# Antibody variants against a Burkholderia Rieske domain

The target is a Rieske [2Fe-2S] domain from Burkholderia: MSALINLPGVAGGRIDDVPFFNSVSQAIRLLSTYRACTGAGDHGAATVYRGDDGRFRCMFHRRCIELDQTIVYTKKDVRRWLVEWYPRVHEGSQA

The starting binder is an antibody Fv: VH: QVQLVQSGAEVKKPGASVKVSCKASGYTFTRRTLHWVRQAPGQGLEWMGYIMPAFGYAKYNEKFKGKATMTSDTSASTAYMELSSLRSDDTAVYYCARPDIDYDAFAYWGQGTTVTVSS VL: DIVMTQSPSTLSASVGDRVTITCKASQSINKYVAWYQQKPGKAPKLLISDASSLVSGVPSRFSGSGSGTEFTLTISSLQPDDFATYFCQQTYSSPFTFGQGTKLEIK

Predicted structure:
Amino acid sequence: MSALINLPGVAGGRIDDVPFFNSVSQAIRLLSTYRACTGAGDHGAATVYRGDDGRFRCMFHRRCIELDQTIVYTKKDVRRWLVEWYPRVHEGSQA
Amino acid sequence: QVQLVQSGAEVKKPGASVKVSCKASGYTFTRRTLHWVRQAPGQGLEWMGYIMPAFGYAKYNEKFKGKATMTSDTSASTAYMELSSLRSDDTAVYYCARPDIDYDAFAYWGQGTTVTVSS
Amino acid sequence: DIVMTQSPSTLSASVGDRVTITCKASQSINKYVAWYQQKPGKAPKLLISDASSLVSGVPSRFSGSGSGTEFTLTISSLQPDDFATYFCQQTYSSPFTFGQGTKLEIK
Repeated sequence: MSALINLPGVAGGRIDDVPFFNSVSQAIRLLSTYRACTGAGDHGAATVYRGDDGRFRCMFHRRCIELDQTIVYTKKDVRRWLVEWYPRVHEGSQA
Repeated sequence: QVQLVQSGAEVKKPGASVKVSCKASGYTFTRRTLHWVRQAPGQGLEWMGYIMPAFGYAKYNEKFKGKATMTSDTSASTAYMELSSLRSDDTAVYYCARPDIDYDAFAYWGQGTTVTVSS
Repeated sequence: DIVMTQSPSTLSASVGDRVTITCKASQSINKYVAWYQQKPGKAPKLLISDASSLVSGVPSRFSGSGSGTEFTLTISSLQPDDFATYFCQQTYSSPFTFGQGTKLEIK
């Protein structure tokens, strides 16, 4: 479990009790219980959290550089985004 | 093809403000951060911060908090940076830049906007 | 803030020379360094990321190496197009600081 700080769209910018996930399906299950979850690897992290507006915010980042970002309404759309971006946490920046 | 086109040069007096624009094309504007970098005459490059257009969120280098305000207009695919209370040491070329997902570095740059502050 | 210190500040060389530019970080930053070329009146051009990864379209005479705190950019055989100013940048953590630059001049 970890905490996320400096989060856009969250009052106080903080979400506590953030679990890690190791698969897209695990991430979707975690979002039924937790406000946020993170999937991390050697080449980046994919973070999904619910903002104060009730929408899901998805970010792919490496070393604090946000490289992709989107806002979606549903877990189905979260899954679609994670299928595209989560594999990149294990891929080097140059193939 | 990713392209960043900036507004034209500005000459300002101390105490004034200026708003520089950066119009993006060739990618989905809301999907990427857009960064600002300045270069004073004969000097190196300084990272100033970024805007996250999808979130309406800006992150600033602490050095430029209170000086710079970064915003965007998603309908115009345009980022803005406003500099307030201009001083002569704000004279610089201001670039917008975007990282590339494959390189994690600034692969795309605007042409730069020269802001000259003189009394 | 992580300070990036380049050396030399100015380097004079001839076409065909091998040149090396060094960048030193004030703390360990793994391999997270980018190198840029800048010509007068132009925006910087990305050459290398992650210390040694050559960007598509950049000539193979450019190479980079290093990890931890010390990084190098090498041009194996200078061409006329290579006379410019070169900057390193740490991409490890914000603020993403640059070195002060190395001006490469024709001898």

The site centres on target residues Arg57 to Ile71, which form strands and a connecting loop. It also includes the target's Pro8 and a helix bearing Glu84, Trp85 and Arg88. Residues are numbered sequentially along each chain, not by an antibody scheme. All structures and binding outcomes here are computed, not measured. Each variant makes one replacement in the incumbent, the best design so far, and is compared with it.

## CDR-H2

What does changing heavy-chain phenylalanine 55 to glutamine do? It is predicted to weaken binding, so Phe55 stays. The ring rests against target Pro8, Arg57, Met59, Gln69 and Ile71. The variant cannot be placed reliably, but a polar amide probably suits this partly hydrophobic patch less well.

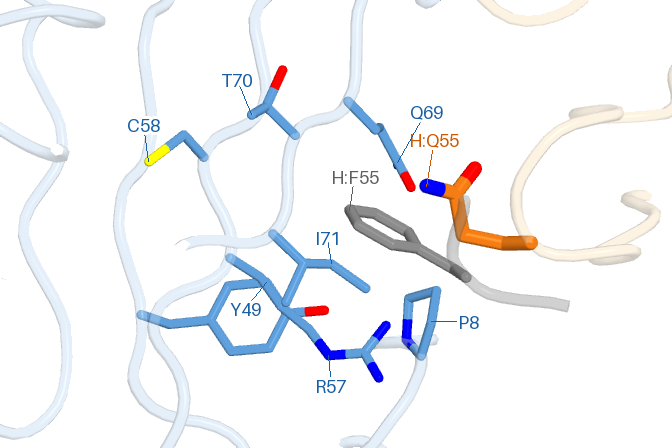
Heavy-chain phenylalanine 55 (gray) to glutamine (orange), with target residues including Pro8, Arg57, Gln69 and Ile71 in blue. Each close-up shows one of several predicted models, with close polar atoms joined by dashes; a bond that most other predictions lack is treated as absent in the text.

## CDR-L3 and CDR-H3

How does light-chain threonine 91 to aspartate fare? Binding is predicted to strengthen, and this variant becomes the incumbent. Asp91 keeps threonine's backbone hydrogen bond to target Arg63, adds a salt bridge to it and touches target Ile65. The charge pairing likely outweighs the packing lost between heavy-chain Thr33 and target Glu66.

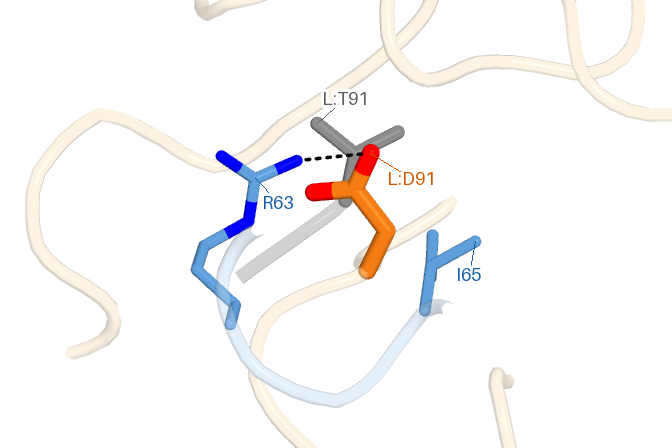
Light-chain threonine 91 to aspartate, beside target Arg63 and Ile65.

What follows from heavy-chain aspartate 102 to asparagine? Predicted binding is about unchanged, and Asp102 remains. Its salt bridge to target Arg88 and backbone hydrogen bond to target Ser93 disappear, while its packing against target Gln94 dwindles to a graze. These contacts apparently contribute little overall.

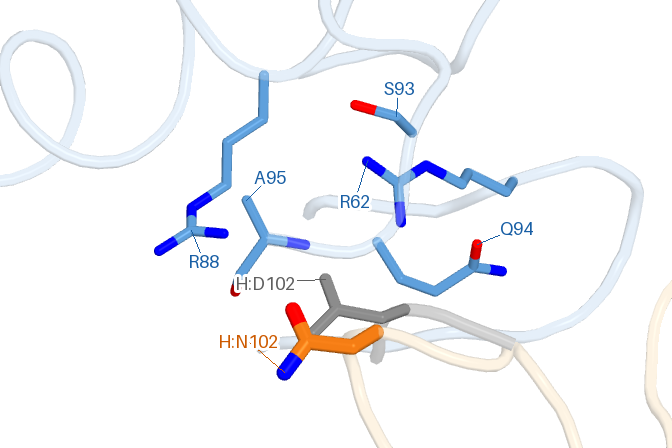
Heavy-chain aspartate 102 to asparagine, near target Arg88, Ser93 and Gln94.

And heavy-chain aspartate 104 to glycine? Predicted binding holds roughly level, so the incumbent stands. Asp104 forms salt bridges with target Arg62 and Arg63, whereas glycine only brushes target Arg63, Ile65 and Leu67. The bridges may do little more than repay the cost of taking charges out of water.

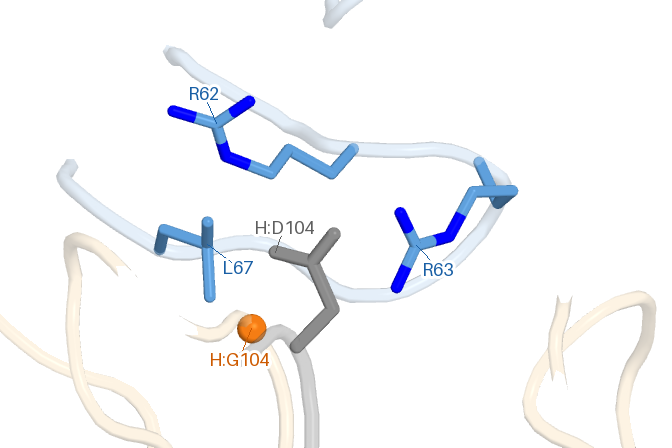
Heavy-chain aspartate 104 to glycine, with target Arg62, Arg63 and Leu67.

What comes of light-chain serine 94 to leucine? This replacement is predicted to strengthen binding greatly and is carried forward. Serine has no lasting contact, while leucine reaches target Cys64. Burying nonpolar surface there probably explains the gain, which comes even though heavy-chain Arg32 and Tyr50 lose hydrogen bonds to target Leu67 and Glu66, respectively.

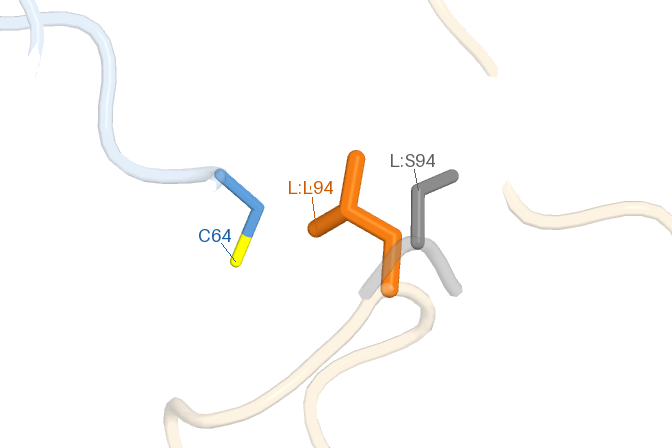
Light-chain serine 94 to leucine, beside target Cys64.

## The heavy-chain loops

How does heavy-chain alanine 54 to leucine compare? It is predicted to weaken binding sharply, and Ala54 stays. In CDR-H2, alanine lies against target Gln69, and leucine extends that contact to Thr70 and Ile71. Meanwhile, light-chain Asp91 loses its packing against target Ile65, suggesting that the extra bulk shifts how the antibody sits.

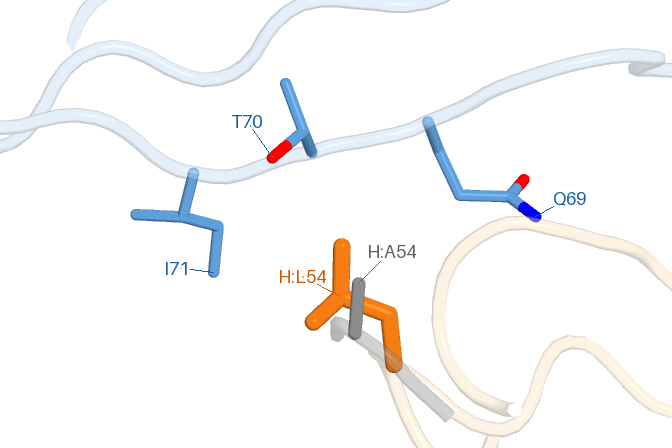
Heavy-chain alanine 54 to leucine, with target Gln69, Thr70 and Ile71.

What about heavy-chain threonine 33 to asparagine, in CDR-H1? Binding is predicted to weaken greatly, so Thr33 is kept. Packing against target Glu66 gives way to hydrogen bonds with Glu66 and Gln69, and heavy-chain Met52 loses contact with target Gln69. Polar contacts also appear elsewhere, but the gains may not compensate for disturbed packing.

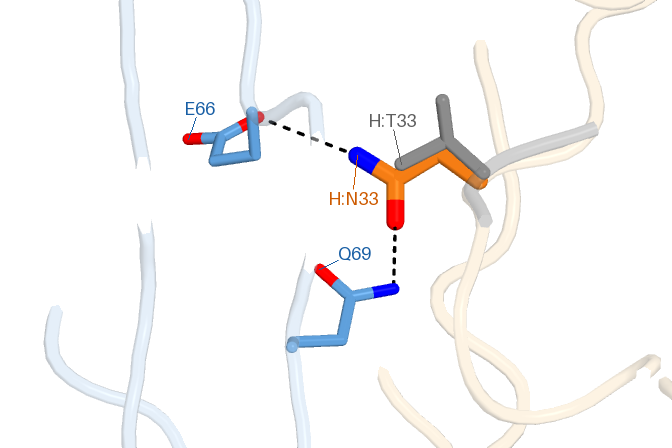
Heavy-chain threonine 33 to asparagine, beside target Glu66 and Gln69.

What is the effect of heavy-chain aspartate 102 to histidine? The prediction hardly moves, and the incumbent stays. In this incumbent, Asp102 only skims target Arg88, Ser93 and Gln94, and histidine merely grazes Arg88. There seems to be little here to lose.

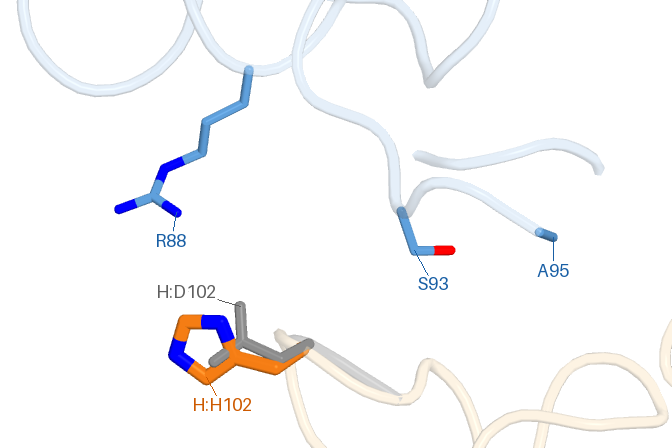
Heavy-chain aspartate 102 to histidine, near target Arg88, Ser93 and Ala95.

And heavy-chain aspartate 102 to tyrosine? Predicted binding is again much the same, leaving Asp102 in place. The ring makes the same glancing contacts as aspartate and also brushes target Arg62. With acidic, amide and aromatic side chains faring alike, this position appears peripheral.

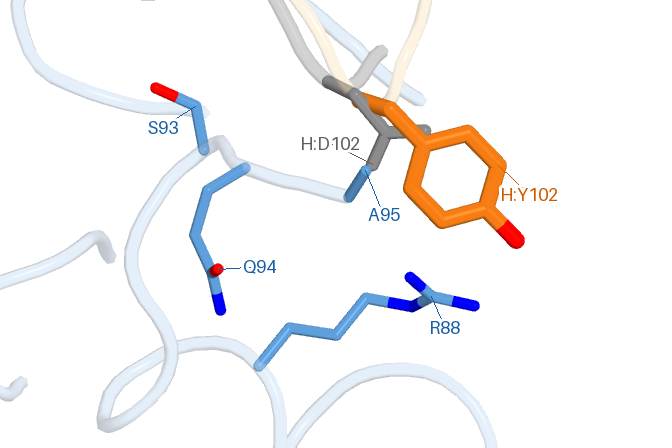
Heavy-chain aspartate 102 to tyrosine, near target Arg88, Ser93 and Gln94.

What happens with heavy-chain tyrosine 57 to histidine? The replacement is predicted to weaken binding substantially and is dropped. Both rings lie against target Pro8, so that contact alone does not explain the result. Proline often stacks well on aromatic faces, and the smaller, more polar histidine may offer a poorer surface.

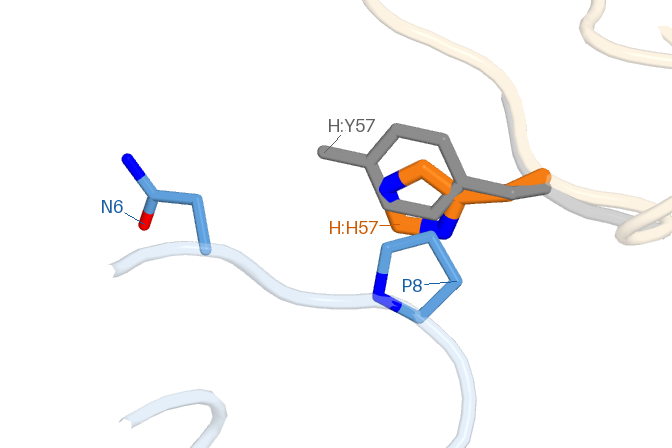
Heavy-chain tyrosine 57 to histidine, beside target Asn6 and Pro8.

How does heavy-chain alanine 54 to arginine fare? It is predicted to weaken binding greatly, so alanine remains against target Gln69. No reliable placement emerges for the variant, leaving its contacts unknown. Since both leucine and arginine fare badly, size is the likeliest shared problem.

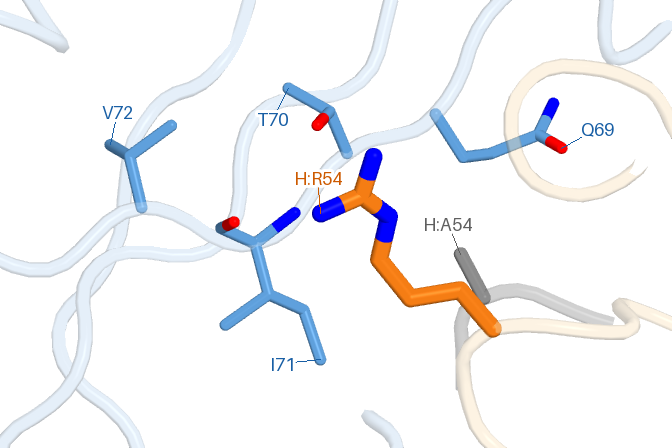
Heavy-chain alanine 54 to arginine, overlaid on the incumbent's pose, with target Gln69, Thr70, Ile71 and Val72.

What does heavy-chain arginine 32 to lysine do? It is predicted to strengthen binding, giving a new incumbent. Either residue forms a salt bridge with target Asp68, but with lysine, neighbouring heavy-chain Thr33 gains a hydrogen bond to target Gln69. The slimmer side chain may let CDR-H1 settle better, though the contacts leave the cause uncertain.

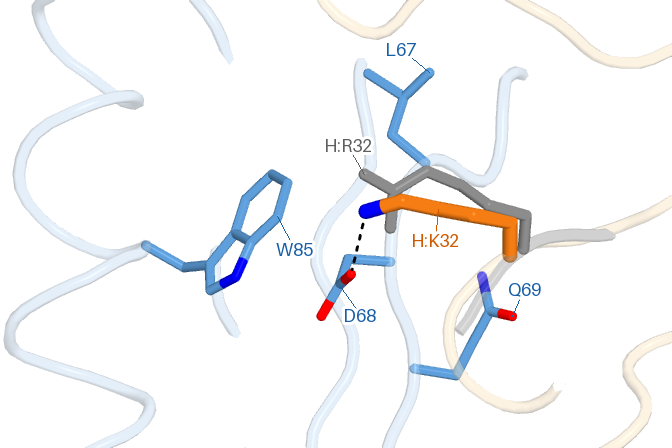
Heavy-chain arginine 32 to lysine, with target Leu67, Asp68, Gln69 and Trp85.

And heavy-chain arginine 31 to serine? Binding is predicted to weaken sharply, and Arg31 stays. Serine preserves the backbone hydrogen bond with target Gln69 but loses the packing against target Asp68 and the salt bridges to Asp68 and Glu84. This acidic patch appears to reward a long, positively charged side chain.

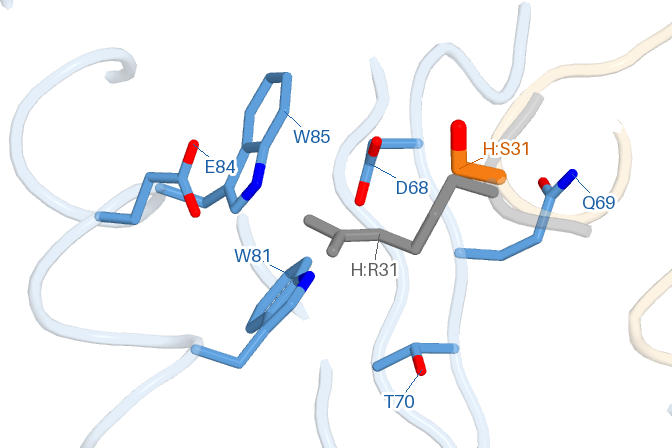
Heavy-chain arginine 31 to serine, with target Asp68, Gln69 and Glu84.

## CDR-L3 and CDR-H2

What follows from light-chain aspartate 91 to leucine? This is predicted to weaken binding, so Asp91 is retained. Leucine still touches target Ile65 but gives up the salt bridge and backbone hydrogen bond to target Arg63. Aspartate outranks both threonine and leucine, which points to its charge as the useful feature.

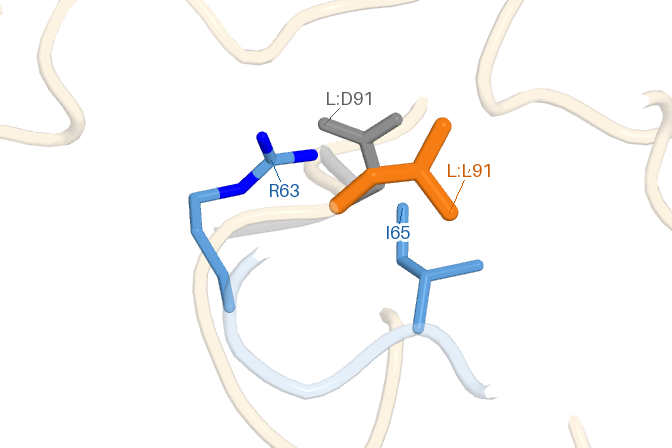
Light-chain aspartate 91 to leucine, beside target Arg63 and Ile65.

How does heavy-chain tyrosine 57 to asparagine compare? It is predicted to weaken binding greatly, and the incumbent stands. Asparagine still meets target Pro8, as tyrosine and histidine do. Mere contact seems insufficient, and tyrosine's broad ring is plausibly what both replacements lack.

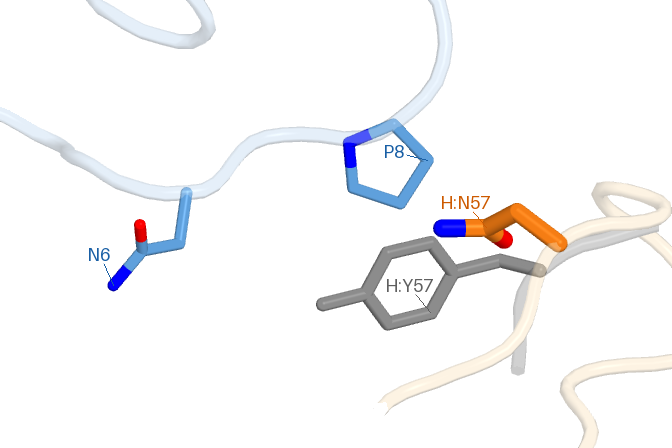
Heavy-chain tyrosine 57 to asparagine, beside target Asn6 and Pro8.

## The whole interface

The best design overall combines light-chain threonine 91 to aspartate, light-chain serine 94 to leucine and heavy-chain arginine 32 to lysine. It is predicted to bind far more strongly than the start, and its interface is modelled with confidence.

Its sequence is: VH: QVQLVQSGAEVKKPGASVKVSCKASGYTFTRKTLHWVRQAPGQGLEWMGYIMPAFGYAKYNEKFKGKATMTSDTSASTAYMELSSLRSDDTAVYYCARPDIDYDAFAYWGQGTTVTVSS VL: DIVMTQSPSTLSASVGDRVTITCKASQSINKYVAWYQQKPGKAPKLLISDASSLVSGVPSRFSGSGSGTEFTLTISSLQPDDFATYFCQQDYSLPFTFGQGTKLEIK

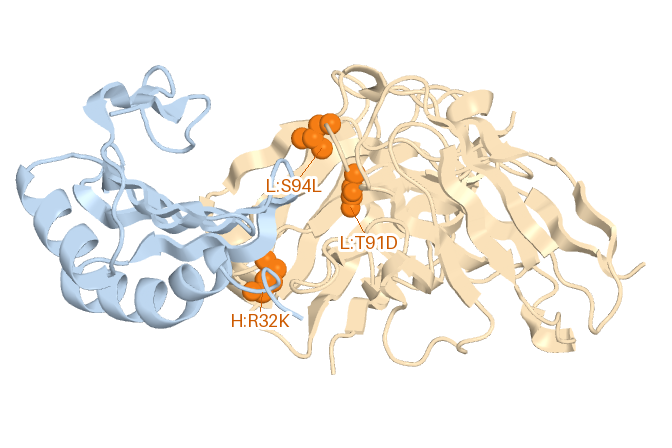
The final complex, with the target pale blue, the binder pale orange and side chains that differ from the start as orange spheres.

The predictions favor complementary charge in two places: light-chain Asp91 opposite target Arg63, and heavy-chain Arg31 and Lys32 opposite target Asp68, with Arg31 also reaching target Glu84. They favor nonpolar or aromatic surface from light-chain Leu94 against target Cys64, heavy-chain Tyr57 against target Pro8, and heavy-chain Phe55 over target Pro8, Met59 and Ile71. Beside target Glu66 and Gln69, they prefer the compact heavy-chain Thr33 and Ala54.

Heavy-chain positions 102 and 104 tolerate the replacements tried, despite their modelled salt bridges. The predictions argue against bulk at heavy-chain 54, asparagine at heavy-chain 33, smaller polar residues at heavy-chain 55 or 57, and removing the charge from heavy-chain 31 or light-chain 91.